# Fitting a nanobody to a halobacterial output domain

How can a binder cover a surface that mixes acidic, polar and hydrophobic groups? Nonpolar side chains benefit from burial, while polar ones need partners to replace the water they lose. That is the problem posed by this site on a halobacterial output domain-containing protein from Actinomycetes. Nothing here is assayed: structures and effects on binding are all predictions.

Target sequence: MIPPTWTAVHRDDDNELLGYLAPTADDGPHVVPTTVFGYHLADPSHVSDAVEVLESTGLSYLADRWELTIDSHPEPITVQIVEASPGYVTVQSIDYGYAGGYGTCFTLETPTDDCLQRR

Starting nanobody: QLQLVETGGGLVKPGGSLRLSCVVSGFSVYNAEMAWVRQAPGKELEWVSSIYARYGGTYYEDSVKGRFTISTDNAKNTLYLQMSSLKPEDTAVYYCARYVSGAPPLGIVHWGQGTQVTVSS

Structure prediction before any mutation:
């Protein structure tokens, strides 16, 4: 579940959720812009700069290819995002080399950790 | 054209309270990253608190957390700082400020004239 201390950022014209601003531990005016599943999109910055990252990026990362690492498999699995919600993100294998099969779905809790990486 | 006017400063005893106001004209407080900064005699400018009302985020430096509250009244285009449990180290000139990306120092482009807060027994 995305922490309640993270601030949601919505696109002005259609109110689409773009992602979040995660506070930093240094208690400064700096935040981290994140995807809707909590993946860090840029280094800490002022709120205005972080919002600019989210607005310029939009939801384009949802169409990217991602790499999923799981304990039961030694190599990263190429996946696509198929669903994102405040508590969970579901990814689907598009990796013909994955023994668990093309099209297998994995549901991850948000914010995601290092197991999901942008390719 | 752009104007930020701070009021509400004064002399107060330790443990007292003050509310600073900043009336803004020329831009929307709701759609701007607003801040309170302060400068004590002989010291450098210090960031105190920030708000970006459109997104709901409020931020505080460590020494004022739990004692100060930043807020806006968007209908009056006014920024506030409610200060409680005031200490002598809070003595400073307080400025209302607007952050704009890439502008030095601290990224602040527009400043008010400041309002003096003095905390003394």
């Amino acid at each position: 579940m995305i922490p309640p201390t993270w601030t949601a950022v919505h696109r002005d014209d259609d109110n689409e959720l773009l992602g979040y601003l995660a506070p930093t531990a240094d208690d400064g005016p700096h935040v981290v812009p994140t995807t809707v599943f909590g993946y860090h999109l840029a280094d800490p910055s002022h709120v205005s700069d972080a919002v600019e990252v989210l607005e310029s990026t939009g939801l384009s990362y949802l169409a990217d290819r991602w790499e999923l690492t799981i304990d039961s498999h030694p190599e990263p699995i190429t996946v696509q995002i198929v669903e994102a919600s405040p508590g969970y993100v579901t990814v689907q294998s598009i990796d013909y080399g994955y023994a668990g099969g093309y099209g297998t779905c994995f549901t991850l809790e948000t914010p995601t950790d290092d197991c999901l990486q942008r390719r | 054209q752009l104007q930020l006017v701070e009021t509400g400063g004064g002399l107060v005893k330790p443990g007292g309270s003050l509310r600073l106001s900043c009336v803004v004209s020329g831009f929307s407080v709701y759609n701007a990253e607003m801040a309170w900064v302060r400068q004590a005699p002989g010291k450098e400018l210090e960031w105190v608190s920030s708000i970006y009302a459109r997104y709901g985020g409020t931020y505080y430096e460590d020494s004022v957390k739990g004692r100060f509250t930043i807020s806006t009244d968007n209908a009056k285009n006014t920024l506030y700082l409610q200060m409680s449990s005031l200490k002598p180290e809070d003595t400073a000139v307080y400025y209302c400020a607007r952050y704009v990306s890439g502008a030095p120092p601290l990224g602040i482009v527009h400043w008010g004239q400041g309002t003096q807060v003095t905390v003394s027994s």

Numbering is sequential along each chain. Every round changes the current lead, the best nanobody so far, and is judged against it.

## The CDR2 and CDR3 loops

What happens when p.Tyr55Asp in CDR2 joins p.Ser101Lys in CDR3? Computed binding goes down. In the start, binder Tyr55 rests on target Val9 and Val51 and hydrogen-bonds to target Glu55, while binder Ser101 bonds to target Asp49. The variant cannot be placed reliably. Aspartate may repel the nearby glutamate, but neither change is isolated.

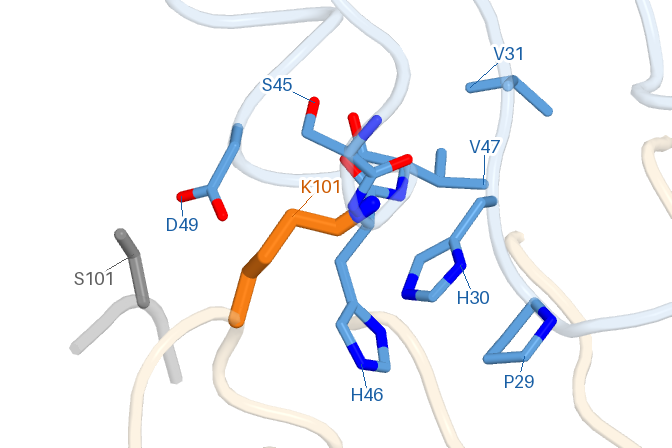
The p.Ser101Lys change overlaid on the earlier pose near target His46 and Asp49, with the old side chain gray, the new one orange and target residues blue. The close-ups each come from a single predicted structure, whose polar contacts are dashed; a bond that most other predictions lack is treated as absent in the text.

How do p.Arg54Pro and p.Tyr99Gln fare together? The pair scores below the start. Binder Arg54 normally forms a salt bridge with target Asp12, and binder Tyr99 lies against target His46 and Ser48 while bonding to Asp49. Losing the charge or the ring could matter, though the variant's orientation is uncertain.

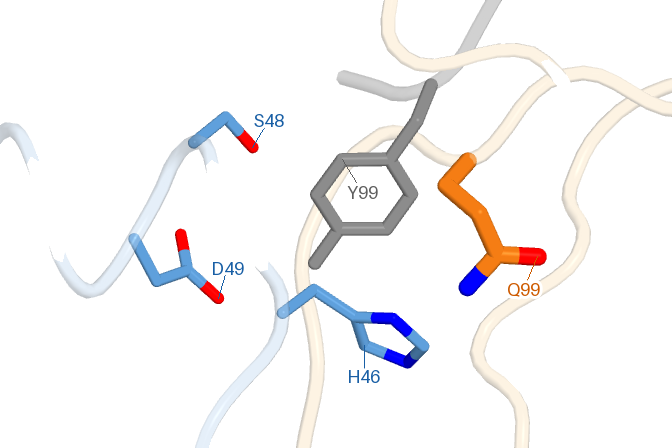
The p.Tyr99Gln change beside target His46, Ser48 and Asp49.

What does p.Arg54Lys do? Computed binding holds about level, and the start remains the current lead. Lysine keeps the salt bridge to target Asp12, suggesting that either positive side chain serves.

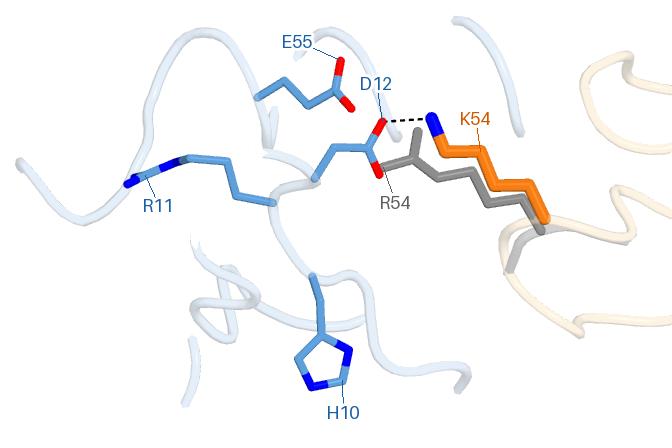
The p.Arg54Lys change with target Asp12 and Glu55.

What follows from p.Ser50Tyr in CDR2? It is computed to be unfavorable. The small serine only grazes target Pro29, and with tyrosine no dependable arrangement emerges. The ring may be too bulky for the space.

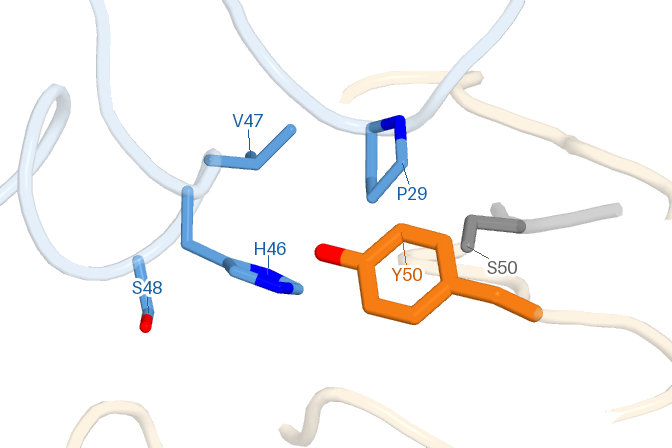
The p.Ser50Tyr change near target Pro29 and Val47.

And p.Ala103Ser in CDR3? It scores about the same and is set aside. Neither residue touches the target consistently. Binder Ser101 gains contact with target Ser48 and a hydrogen bond to target Glu52, without evident benefit.

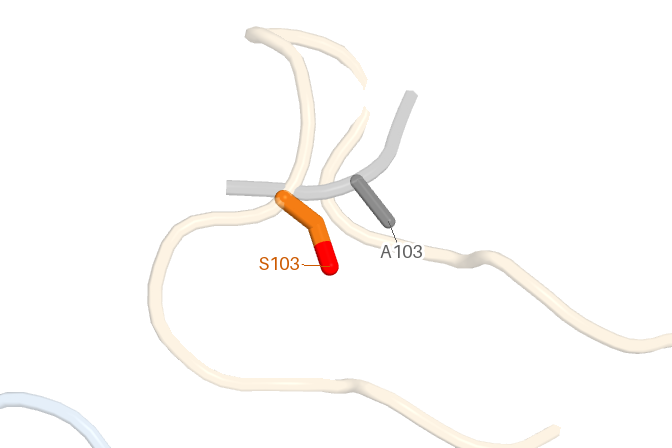
The p.Ala103Ser change, with no target residue close enough to draw.

## Around the target's Val47 and Ser48

How does p.Gly57Leu in CDR2 compare? It scores far above the start and becomes the current lead. Glycine only brushes target Thr7, whereas leucine settles against target Val47, plausibly burying nonpolar surface that glycine leaves open. Nearby, binder Tyr55 gains target Thr7, binder Tyr59 shifts from target Val31 to Gly28 and Pro29, and binder Trp47 leaves target Gly28.

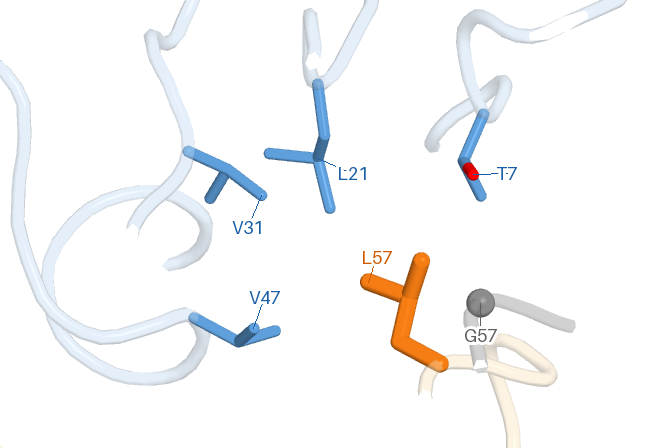
The p.Gly57Leu change among target Thr7, Leu21, Val31 and Val47.

What comes of pairing p.Glu33Asn in CDR1 with p.Tyr55Leu? The result is a far poorer predicted binder, with no trustworthy placement. In the current lead, Glu33 hydrogen-bonds to target His46 and Ser48, including the latter's backbone, and binder Tyr55 touches target Thr7 and Val51. The shorter, neutral asparagine may fail to sustain those bonds, but this round cannot separate the changes.

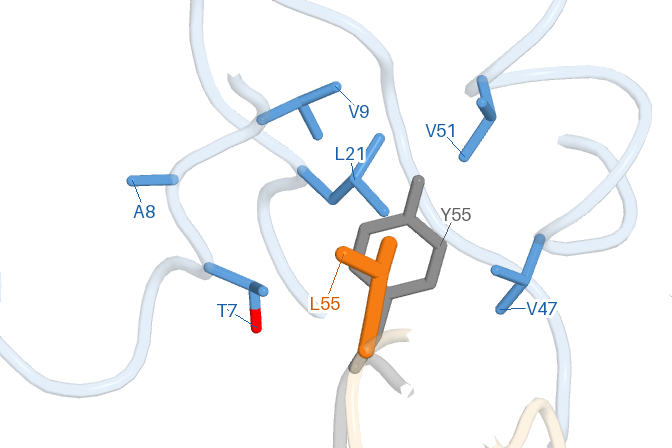
The p.Tyr55Leu change near target Thr7, Val9 and Val51.

Where does p.Ser101His land? It is roughly level by the score and is not kept. Serine touches target Ser48 and bonds to Asp49; histidine gives up that bond and leans on target Asp49 and Glu52. The new packing may offset the loss, or the bond may contribute little.

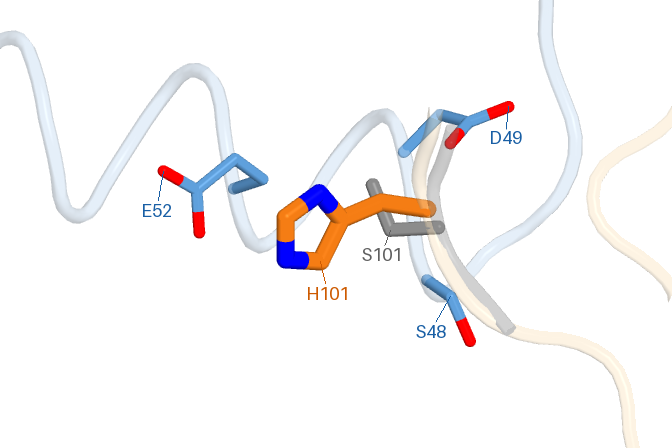
The p.Ser101His change beside target Ser48, Asp49 and Glu52.

What is the effect of p.Glu33Leu? Computed binding goes down sharply, and the complex has no reliable geometry. Leucine's side chain cannot reproduce glutamate's hydrogen bonds to target His46 and Ser48, so it probably leaves those polar groups without a partner.

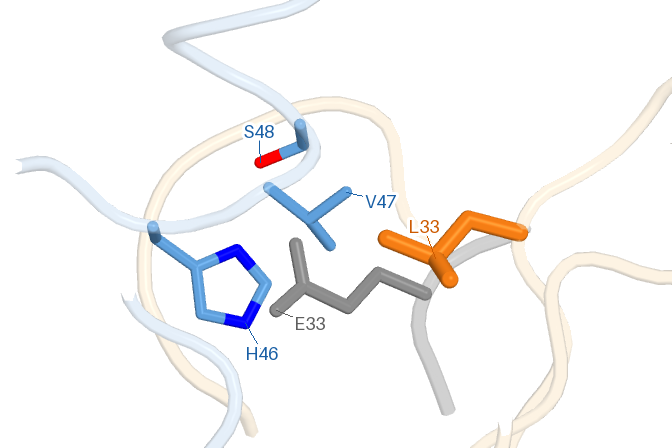
The p.Glu33Leu change facing target His46, Val47 and Ser48.

How about p.Tyr99Leu? It is computed to be about neutral, so tyrosine stays. The ring's packing against target His46, Ser48 and Asp49 and its bond to Asp49 give way to a backbone hydrogen bond with Ser48. Binder Glu33 adds a bond to the backbone of target Val47, and binder Ser101 trades target Ser48 for Glu52. These adjustments may compensate.

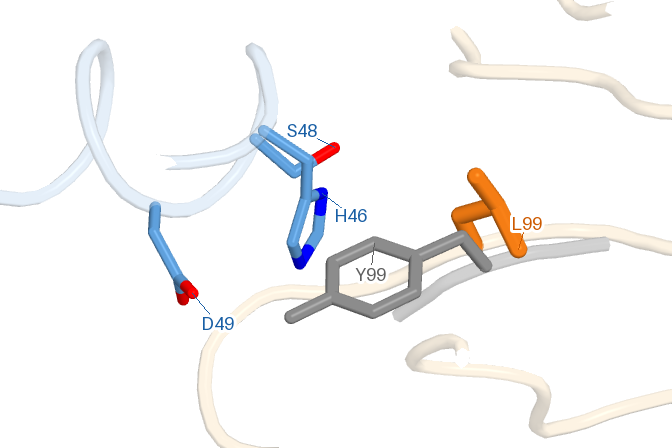
The p.Tyr99Leu change alongside target His46, Ser48 and Asp49.

What does p.Glu33Ala bring? It is far inferior by the score, with no credible docking. Alanine removes the carboxylate that bonds to target His46 and Ser48. Since both small alanine and larger leucine fare badly, missing hydrogen bonds are a likelier cause than crowding.

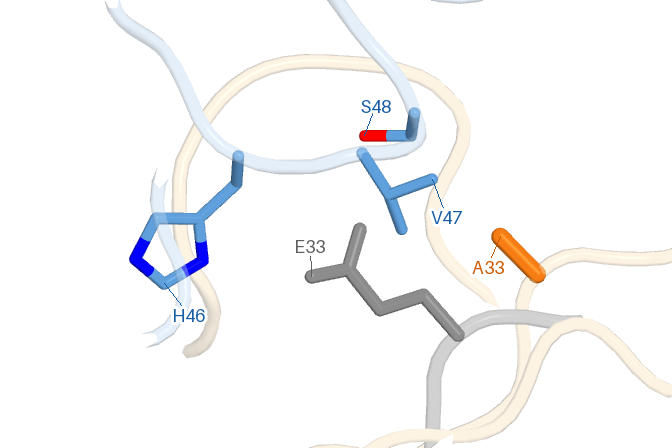
The p.Glu33Ala change next to target His46, Val47 and Ser48.

## The target's His46 and Pro29 loops

What happens with p.Ile108Tyr in CDR3? Computed binding goes up, making this the current lead. Isoleucine has no lasting target contact, while tyrosine just reaches target His46. Binder Trp47 regains target Gly28 and binder Ser50 meets target Pro29, although binder Asp62 approaches the like-charged target Asp27. Tyrosine's light touch hardly explains the gain, which may be indirect.

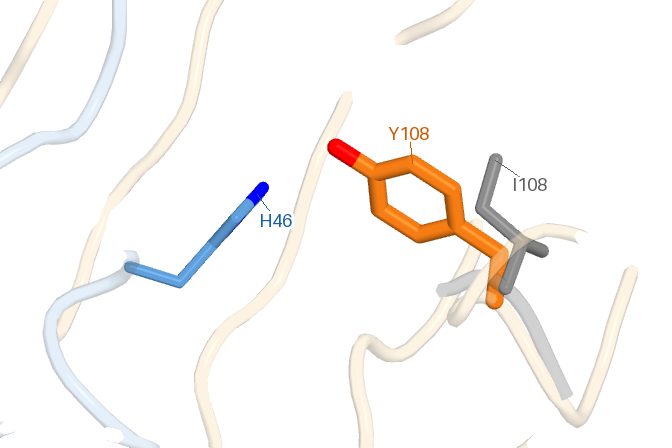
The p.Ile108Tyr change with target His46.

How does p.Glu33Leu behave alongside p.Ser50Trp? The combination is computed to be strongly unfavorable, and its position on the target is unresolved. It removes glutamate's bonds to target His46, Val47 and Ser48 and puts a large ring where serine meets target Pro29. Leucine is already costly alone, so tryptophan's share is unknown.

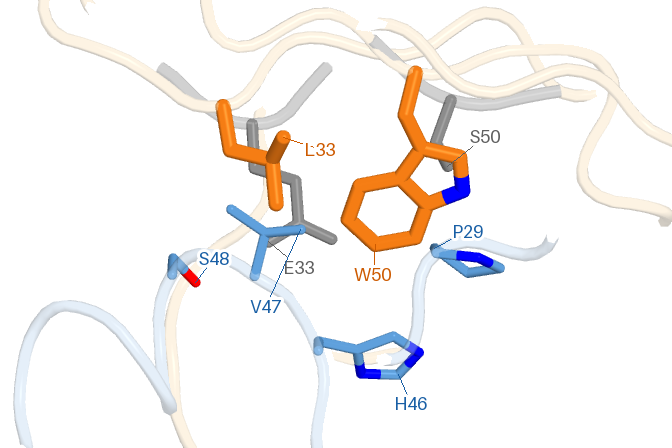
The p.Glu33Leu and p.Ser50Trp changes near target Pro29, His46 and Ser48.

What of p.Leu57Ile? This isomer scores below the current lead. Both side chains touch target Val47, but binder Ser50 loses target Pro29 as binder Tyr59 gains target Val31. Isoleucine branches closer to the backbone and may seat the loop differently, suggesting that shape matters alongside hydrophobicity.

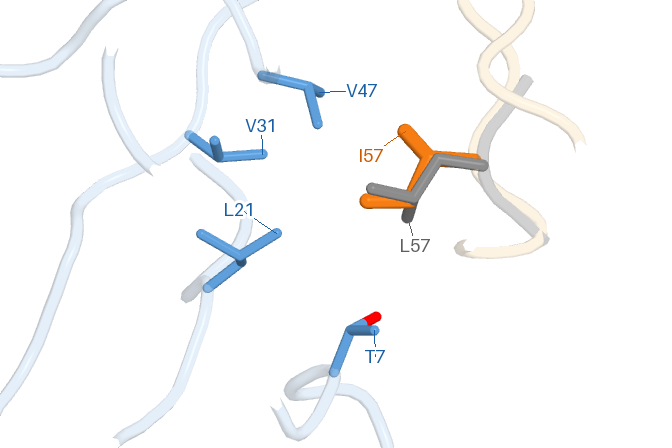
The p.Leu57Ile change among target Thr7, Leu21, Val31 and Val47.

## CDR2 and its neighbors along the target helix

Where do p.Tyr55Ile and p.Tyr59Arg take the design? They make a poorer predicted binder. Isoleucine keeps target Val51 but loses Thr7. Arginine replaces the ring's packing on target Gly28, Pro29 and Val47 with hydrogen bonds to the backbone of target Gly28 and His30. Among other shifts, binder Arg54 gains a salt bridge to target Glu55 and binder Ser50 leaves target Pro29. Lost packing may outweigh the polar gains, though neither change can be singled out.

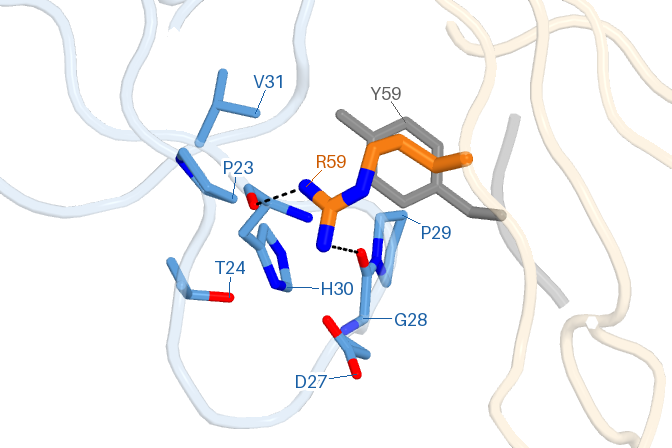
The p.Tyr59Arg change beside target Gly28, Pro29 and His30.

What does p.Tyr55Lys do? Computed binding is essentially unchanged, and the current lead stays. Lysine leaves target Thr7, keeps Val51, bonds to the backbone of His10 and forms salt bridges with target Asp12 and Glu55. The cost of stripping water from these charges, together with lost packing on target Pro29, may cancel the benefit.

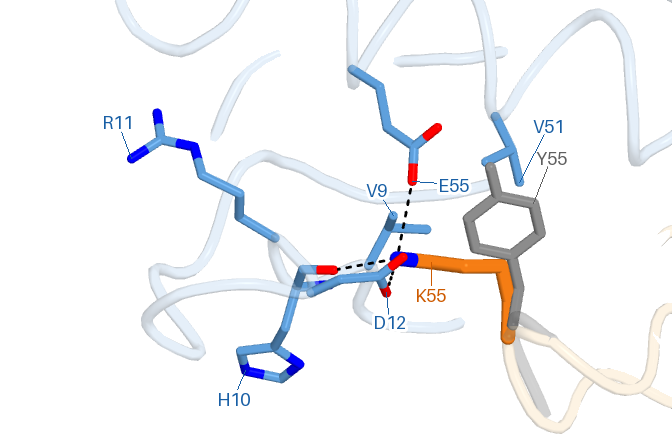
The p.Tyr55Lys change near target His10, Asp12 and Glu55, with the old binder overlaid on the new pose.

How does p.Tyr55Leu fare with p.Val109Gly in CDR3? The pair is superior by the score and becomes the current lead. Leucine keeps target Thr7 but releases Val51, which binder Tyr52 now touches. Binder Arg54 adds a salt bridge to target Glu55, while binder Tyr99 loses target Ser48. Binder position 109 has no stable target contact before or after, though glycine could alter the loop's flexibility. Credit belongs to the pair.

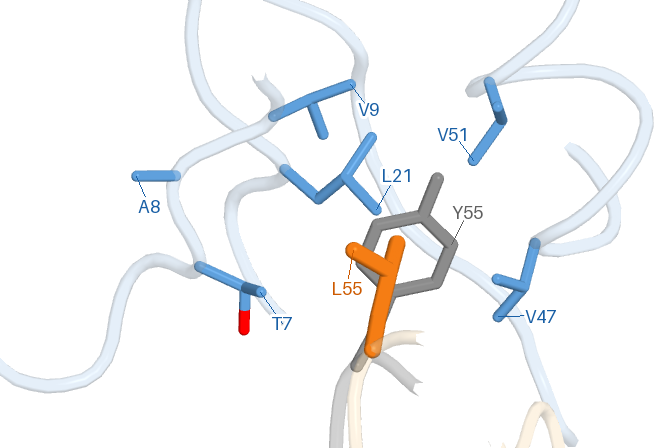
The p.Tyr55Leu change with target Thr7, Val9, Val47 and Val51.

What results from p.Glu33Val with p.Ser50Ile? The variant scores far below the current lead. Valine merely touches target Ser48, replacing glutamate's hydrogen-bond network, while isoleucine retains serine's contact with target Pro29. Binder Trp47, Tyr52 and Leu57 lose target Gly28, Ser48 and Val47, respectively. This fits the other glutamate replacements, although isoleucine may contribute.

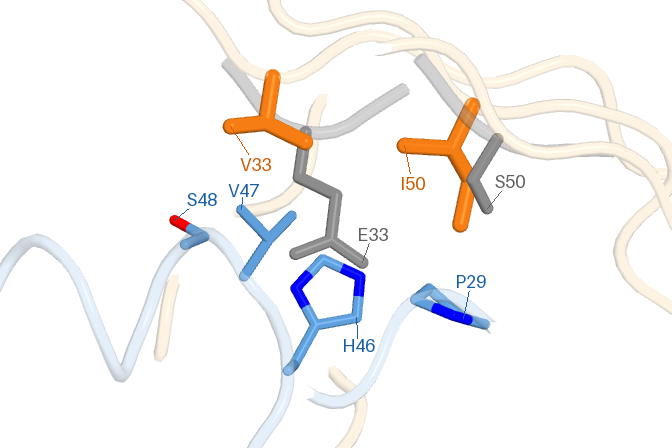
The p.Glu33Val and p.Ser50Ile changes near target Pro29, His46 and Ser48.

## The whole interface

The best design overall carries p.Tyr55Leu, p.Gly57Leu, p.Ile108Tyr and p.Val109Gly. It is a far better predicted binder than the start, with a confidently modelled interface.

Its sequence: QLQLVETGGGLVKPGGSLRLSCVVSGFSVYNAEMAWVRQAPGKELEWVSSIYARLGLTYYEDSVKGRFTISTDNAKNTLYLQMSSLKPEDTAVYYCARYVSGAPPLGYGHWGQGTQVTVSS

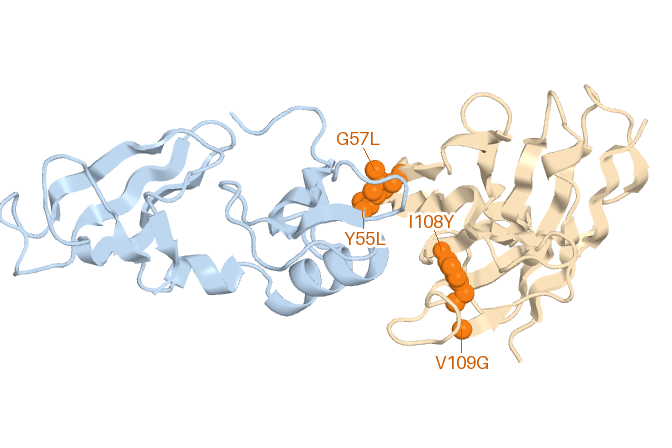
The final complex, with the target pale blue, the binder pale orange and side chains that differ from the start as orange spheres.

What does this target want from a binder? The predictions favor a polar anchor with nonpolar packing beside it. Binder Glu33 supplies the anchor, bonding to target His46, Ser48 and the backbone at the start of the helix. Binder Leu57 covers target Val47 and is preferred to glycine or isoleucine. The binder's Trp47, Tyr52 and Tyr59 add aromatic packing, though none is tested alone, and a positive residue at binder position 54 pairs with target Asp12.

Elsewhere on the binder, the predictions favor Tyr108, and Leu55 together with Gly109, while positions 55, 99, 101 and 103 tolerate some variation. They argue against replacing Glu33 with a nonpolar residue, putting a bulky ring at position 50, or assuming that extra salt bridges will raise computed binding.